The target was bis(5'-nucleosyl)-tetraphosphatase [asymmetrical], from Bilateria.

Target sequence: MAVRACGLIVFRLLANCVPPKDNIEYLLLQTSYGKHHWTPPKGHVDPGEDDLTTALRETQEEAGLTAEHLRVIDGFVQQLRYEVQGKPKEVLYWLAELRDPETELTLSDEHQDYRWARLEDACSLAQYKDMQDTLRAAHQYLETWKHKQ

Starting binder: QKNYSPRERLRRRLLWQIRKRRRRVGLSTPLSRITAAQVAAMTDEEVEAHLQQLYKEDGYDPDYDP

The predicted pose of the binder on its target:
Amino acid sequence: MAVRACGLIVFRLLANCVPPKDNIEYLLLQTSYGKHHWTPPKGHVDPGEDDLTTALRETQEEAGLTAEHLRVIDGFVQQLRYEVQGKPKEVLYWLAELRDPETELTLSDEHQDYRWARLEDACSLAQYKDMQDTLRAAHQYLETWKHKQ
Amino acid sequence: QKNYSPRERLRRRLLWQIRKRRRRVGLSTPLSRITAAQVAAMTDEEVEAHLQQLYKEDGYDPDYDP
């Protein structure tokens, strides 16, 4: 059976940006171990837990952001599939807005740094093609969503 | 944020992973039964070895983790 992880692409909308339409930043967390890669908050599904609940729980554990800080954006879920040591793994990412862009994060010991980054910088930090594709898909979705709000 | 030394952060990371394992399997595996006192007594190399074993068993690859 595939190992499943769920995560949350957290974004914030900046006021008074130059240029004004480049106002979306994405949250990336840097691991404190291994090669110190950057991803959105994510983690494995616990027994009996549904996927979105997992994504929200892992975001609270890893970044200190509770469900009250966040607005989950309807209509977006991105799935990644790959192998870990010959076993299938899948990762599901939802999309959520940080309601107050000035909210302070509290990292767990699994992460040593965090960044709010615009799309191209976020993709550069993430490095993994699948994650870059996921961030670009989220951005494309948000450009449409943002104009319908 | 607290200012922990690198040695303290390494041990806190292992304890965090053990706590996550316990949520999934309780005390049913040897790795989930490791105590805070035991982690405190480990060398850095022992802590790293346990972390690598936890990552492997829990389906995590630190070199490819999108």

Every structure and binding effect described here came from computation, and none from measurement.

The first mutant put aspartate in place of the binder's Tyr55, histidine in place of Asp61 and tryptophan in place of Tyr64. Contact with the target was predicted to weaken sharply. Tyr55 had rested on target Tyr33, Asp61 on target Val84, and Tyr64 on target Tyr82 and Tyr128. No reliable pose emerged, and the starting design remained the running best.

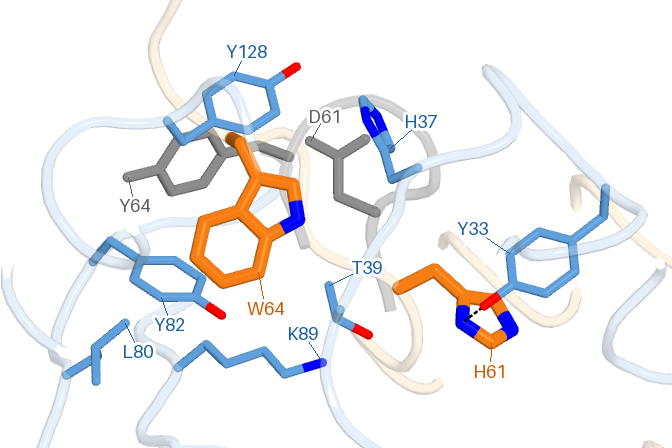
Tryptophan at 64 and histidine at 61 near target Tyr82, Lys89 and Tyr128, with old side chains gray, new ones orange and target residues blue. In every panel, a dashed line is a polar contact in that particular model; only those that persist from model to model count as bonds in the text.

The mutant with isoleucine in place of Gln1, tyrosine in place of Lys20 and glutamine in place of Arg23, modelled with the target, seemed a far weaker binder and was dropped. Its placement was uncertain. In the first helix, Lys20 had formed salt bridges with target Glu58 and Glu110, and Arg23 with target Asp46 and Glu61, so removing positive charge beside this acidic patch was a plausible cause.

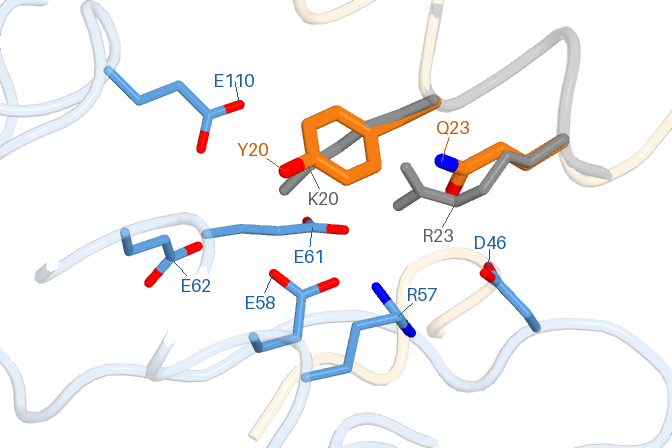
Glutamine at 23 and tyrosine at 20, overlaid on the earlier pose, near target Asp46, Glu58, Glu61 and Glu110.

With arginine in place of Tyr64, the predicted complex seemed more tightly bound. Arginine, in the binder's C-terminal loop, still lay against target Tyr82 and Tyr128, but replaced tyrosine's hydrogen bond to target Asp130 with a salt bridge and added a backbone hydrogen bond to target Lys42. Its flat, charged tip probably suited a site combining aromatic rings and a carboxylate. This became the running best.

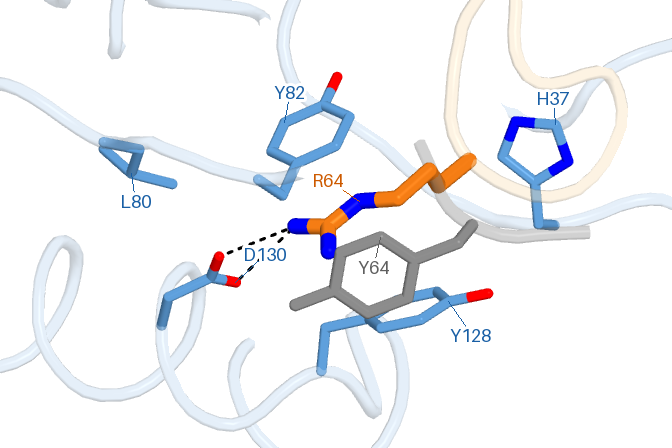
Arginine in place of Tyr64, beside target Tyr82, Tyr128 and Asp130.

Phenylalanine in place of Gly59 came next: a probable impairment, by prediction. The ring, just past the third helix, settled against target Val3, Val84 and Lys87, and the backbone bond to target Lys89 survived. However, binder Arg13 lost its salt bridge to target Glu110 and binder Asp58 its backbone bond to target His44, perhaps outweighing the new packing. Glycine stayed.

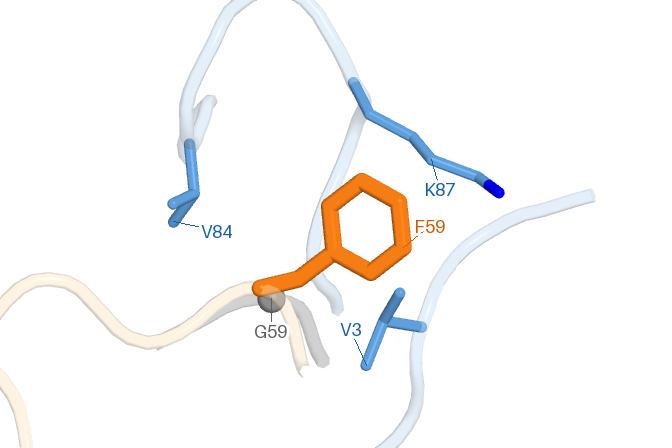
Phenylalanine in place of Gly59, beside target Val3, Val84 and Lys87.

With methionine in place of Gln1 and aspartate in place of Pro62, predicted affinity fell steeply. Both original residues had only grazed the target, yet the pose shifted and binder Arg13 and Arg23 lost salt bridges to target Glu110 and Glu58, respectively. Proline may have helped by stiffening the loop, though it was not tested alone. Neither mutation was kept.

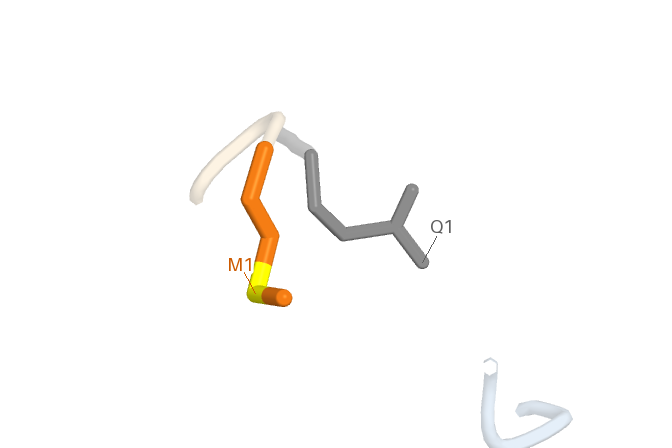
Methionine in place of Gln1, with the old binder overlaid on the new pose and no target residue close enough to draw.

When isoleucine in place of Arg23, asparagine in place of Gly59 and lysine in place of Pro66 were applied, binding was expected to weaken greatly. The mutant had no dependable pose and was discarded. Isoleucine could not reproduce Arg23's salt bridges to target Asp46, Glu58 and Glu61, and lysine added positive charge where proline had touched target Lys42 and Glu62.

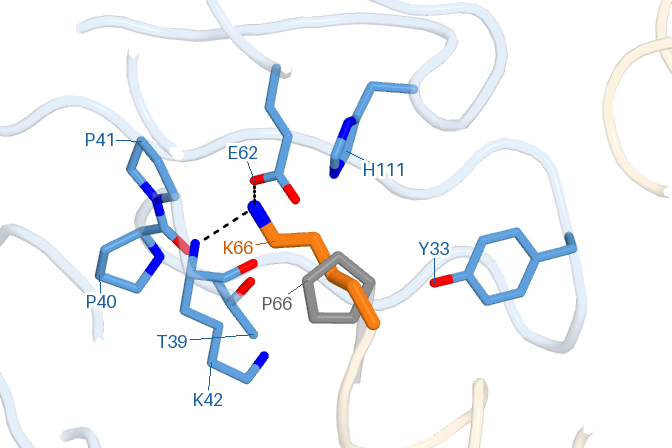
Lysine in place of Pro66, near target Lys42, Glu62 and His111.

The mutant with arginine in place of Pro62 and valine in place of Pro66 was modelled as a much weaker binder and set aside. Pro62 had brushed target His37, and Pro66 had leaned on target Lys42 and Glu62. Losing both prolines may have loosened the tail, but no trustworthy pose was available to show it.

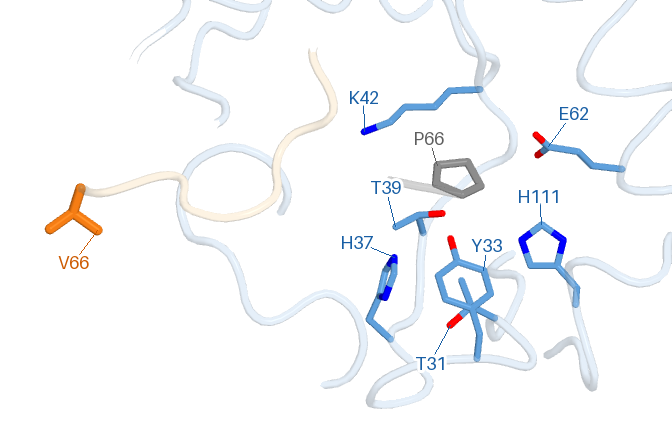
Valine in place of Pro66, overlaid on the earlier pose, near target Lys42, Glu62 and His111.

With lysine in place of Arg64, the computed complex seemed far more loosely bound, and the binder could not be placed reliably. Positive charge alone was apparently insufficient. Lysine lacks the planar guanidinium group that probably let arginine lie against target Tyr82 and Tyr128 while pairing with target Asp130. Arginine stayed.

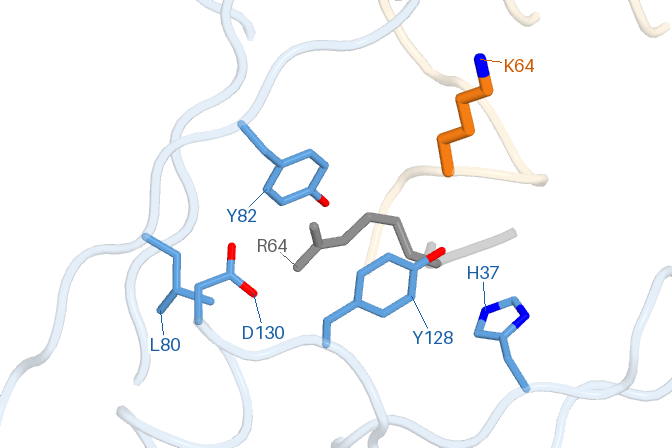
Lysine in place of Arg64, overlaid on the earlier pose, near target Tyr82, Tyr128 and Asp130.

Glutamate in place of Asp61 followed: a probable severe impairment, with no credible modelled pose. Asp61 had simply rested against target Val84, a contact that did not explain why one extra methylene mattered so much. Aspartate was retained.

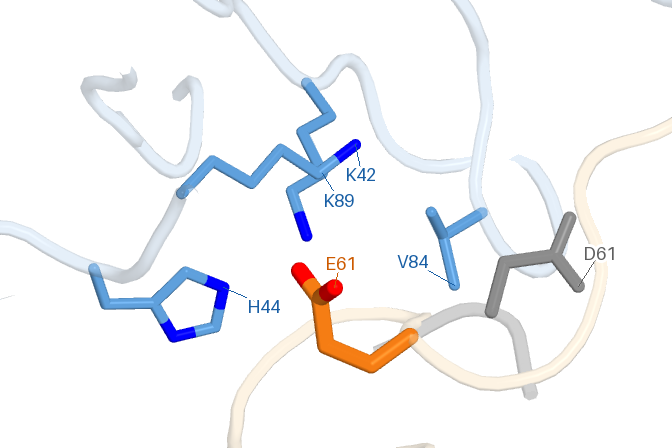
Glutamate in place of Asp61, overlaid on the earlier pose, near target Lys42, Val84 and Lys89.

With glutamate in place of Trp16, valine in place of Tyr60 and leucine in place of Arg64, predicted affinity fell. Glu16 made hydrogen bonds but brought negative charge close to target Asp109 and Glu110. Val60 lost tyrosine's hydrogen bond and packing with target His44, and Leu64 kept only the contact with target Tyr128. Any of these could have contributed, and none was kept.

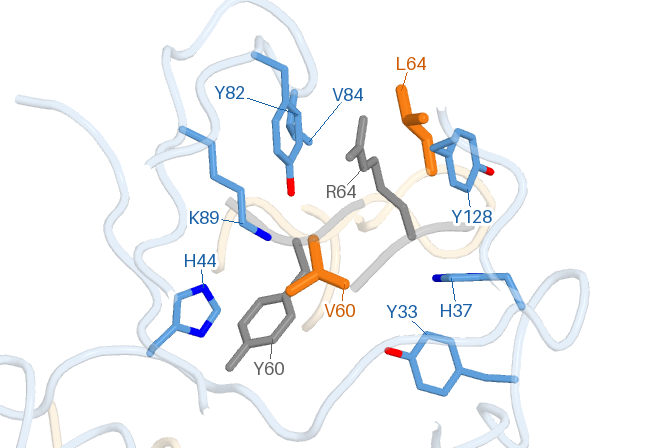
Leucine at 64 and valine at 60, near target His44, Tyr82 and Tyr128.

When arginine in place of Trp16 and serine in place of Pro66 were applied, contact with the target was predicted to strengthen. Tryptophan had touched target Ser108 and Glu110, whereas arginine formed salt bridges with target Asp109 and Glu110. Serine kept proline's contact with target Lys42 and added hydrogen bonds to target Glu62 and His111. Both seemed to suit their polar surroundings, and the pair entered the running best.

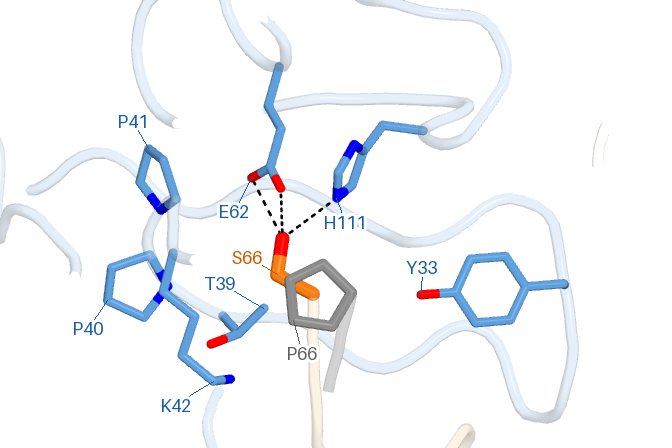
Serine in place of Pro66, beside target Lys42, Glu62 and His111.

The mutant with isoleucine in place of Arg24, isoleucine in place of Lys56 and glutamate in place of Asp58 appeared, as modelled, a far weaker binder and was dropped. Ile24 sat more closely on target Pro47, Ile56 drew back from target Gln85, and position 58 stayed peripheral. Binder Ser66 also lost its contacts with target Lys42 and His111, though these changes hardly explained so large a drop.

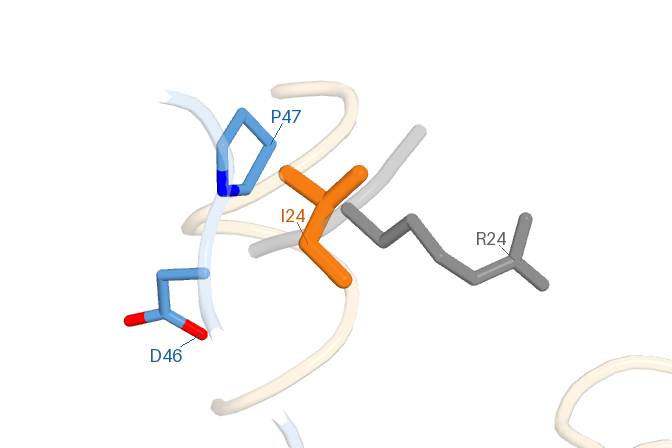
Isoleucine in place of Arg24, beside target Asp46 and Pro47.

With glutamate in place of Ala37, glutamate in place of Lys56 and glutamine in place of Ser66, the predicted complex seemed more tightly bound. Position 37, in the second helix, stayed off the interface, and Glu56 touched target Gln85 as lysine had. Glutamine reached further than serine, hydrogen bonding to target Lys42, Glu62 and the Pro40 backbone while lying against target His111. It was the likeliest contributor, though not isolated. All three joined the running best.

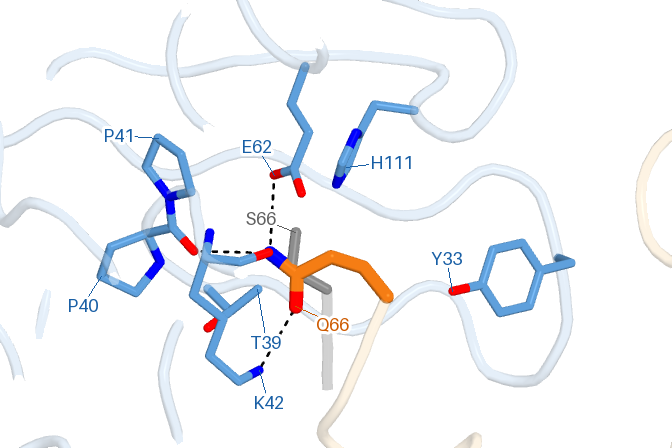
Glutamine in place of Ser66, beside target Pro40, Lys42, Glu62 and His111.

Next came lysine in place of Arg24, threonine in place of Asp58 and glutamate in place of Asp63: a probable large impairment in predicted binding. Contacts at 24 and 58 were unchanged. Glu63 kept the salt bridge to target Lys35 but lost a backbone bond to target Tyr128, while binder Asp65 lost hydrogen bonds to target His37 and Tyr82. The longer side chain may have displaced the tail. The mutant was discarded.

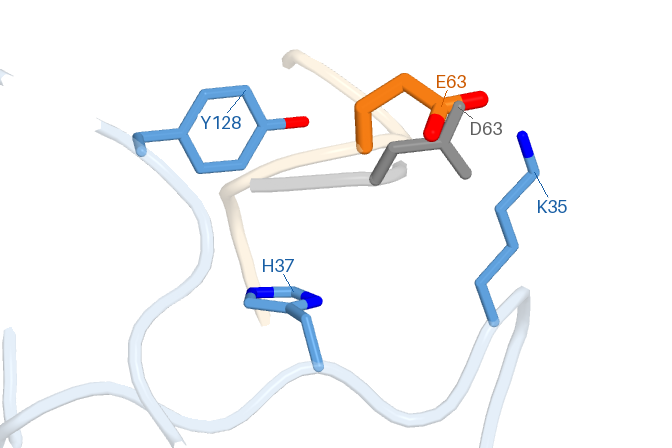
Glutamate in place of Asp63, beside target Lys35, His37 and Tyr128.

With asparagine in place of Arg24, tyrosine in place of Asp58 and aspartate in place of Gln66, computed affinity fell sharply. Tyr58 gained contact with target His44, while Asn24 eased away from target Pro47. Asp66 paired with target Lys42 but gave up glutamine's hydrogen bonds to target Pro40 and Glu62, and probably repelled the latter. None was carried forward.

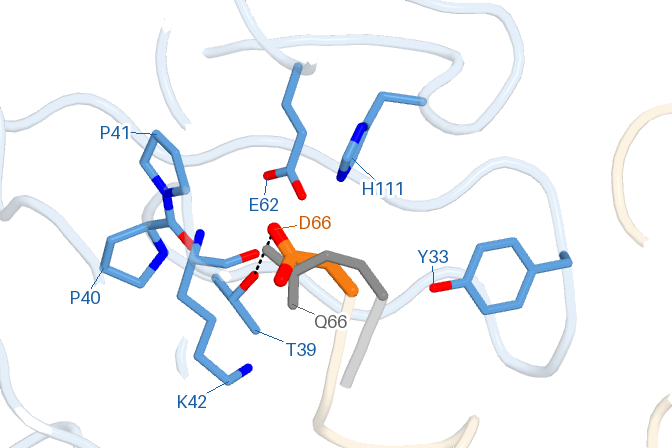
Aspartate in place of Gln66, near target Pro40, Lys42 and Glu62.

When phenylalanine in place of Gly59 was applied to this newer running best, binding was predicted to weaken greatly. The ring met target Val3 and Lys87, but binder Arg16 lost its salt bridge to target Asp109 and binder Asp63 its backbone bond to target His37. Local packing again seemed to come at a cost elsewhere, and glycine stayed.

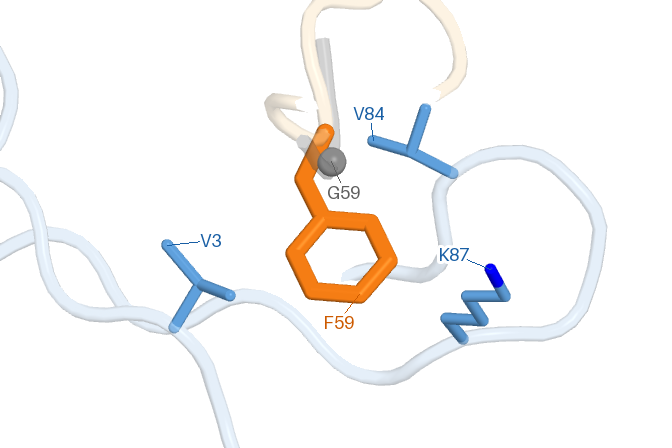
Phenylalanine in place of Gly59, near target Val3, Val84 and Lys87.

The mutant with tyrosine in place of Arg64, modelled with the target, seemed a much weaker binder and had no reliable pose. This reversion removed the charge that had paired with target Asp130, supporting the earlier preference for arginine, which was retained.

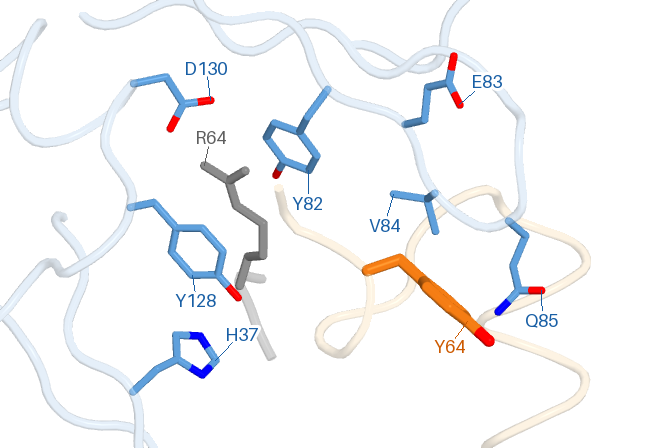
Tyrosine in place of Arg64, overlaid on the earlier pose, near target Tyr82, Tyr128 and Asp130.

With arginine in place of Gln17, serine in place of Thr43 and phenylalanine in place of Gly59, the modelled complex seemed more tightly bound. Gln17 had lacked a steady partner, whereas arginine formed a salt bridge with target Glu110, which binder Lys20 released. Position 43 stayed off the interface. Phe59 lay against target Val3, Val84, Gln85 and Lys87. Since phenylalanine alone had twice been unfavorable, the gain probably depended on its companions, most plausibly Arg17. All three entered the running best.

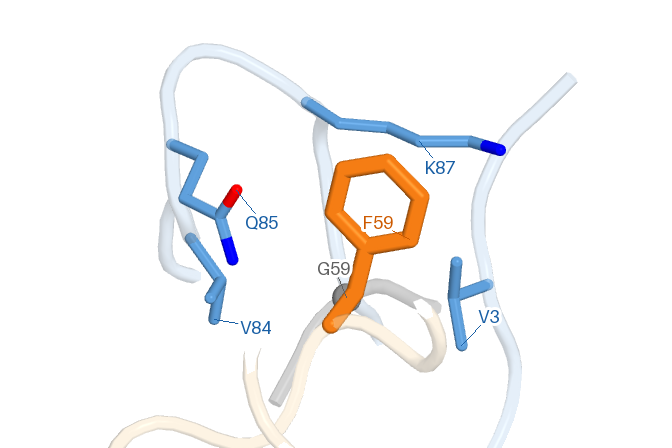
Phenylalanine in place of Gly59, beside target Val3, Val84, Gln85 and Lys87.

Tryptophan in place of Arg16 was paired with valine in place of Gln66: a probable impairment, as computed. Tryptophan still touched target Glu61 and Glu110 but lost arginine's hydrogen bonds to target Ser108 and the Glu61 backbone. Valine still touched target Glu62 and His111 but made none of glutamine's hydrogen bonds. Packing alone seemed a poor substitute, and neither was kept.

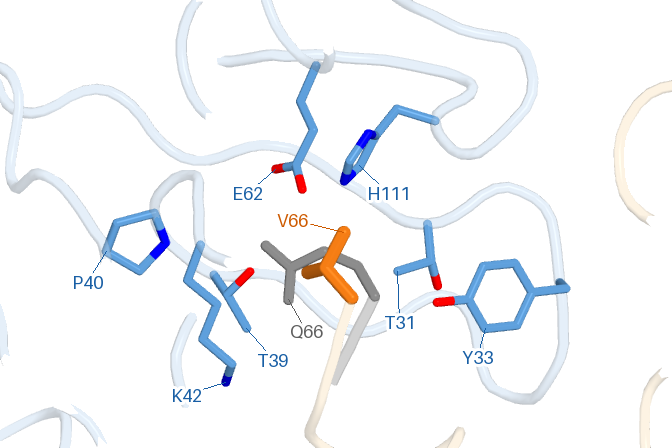
Valine in place of Gln66, near target Thr39, Lys42, Glu62 and His111.

The overall best design thus carried Arg16, Arg17, Glu37, Ser43, Glu56, Phe59, Arg64 and Gln66. It had a confidently modelled interface and was predicted to bind far better than the start.

Final binder: QKNYSPRERLRRRLLRRIRKRRRRVGLSTPLSRITAEQVAAMSDEEVEAHLQQLYEEDFYDPDRDQ

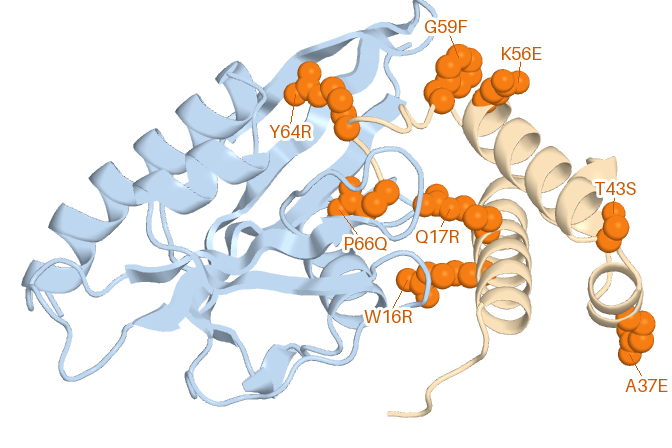
The whole final complex, with the target pale blue, the binder pale orange and side chains differing from the start as orange spheres.

The predictions favored a positively charged first helix, with binder arginines at 9, 12, 13, 16 and 17 facing target Asp109 and Glu110, and binder Lys20 and Arg23 facing the patch of target Asp46, Glu58 and Glu61. Mutants that removed these charges or added an acid there fared worse, though always with other mutations present.

In the binder's tail, the clearest preference was for arginine at 64, against target Tyr82, Tyr128 and Asp130. Position 66 seemed to suit a neutral hydrogen-bonding side chain, particularly glutamine, able to engage both target Lys42 and Glu62. The favored design also kept Tyr60 on target His44, Pro62, and short aspartates at 61, 63 and 65, the last pairing with target Lys42 and Lys89. Phenylalanine at 59 covered target Val3 and Val84 but was favored only alongside other mutations. The predictions argued against adding that ring alone, using lysine or tyrosine at 64, lengthening Asp61, or placing charged or greasy side chains at 66.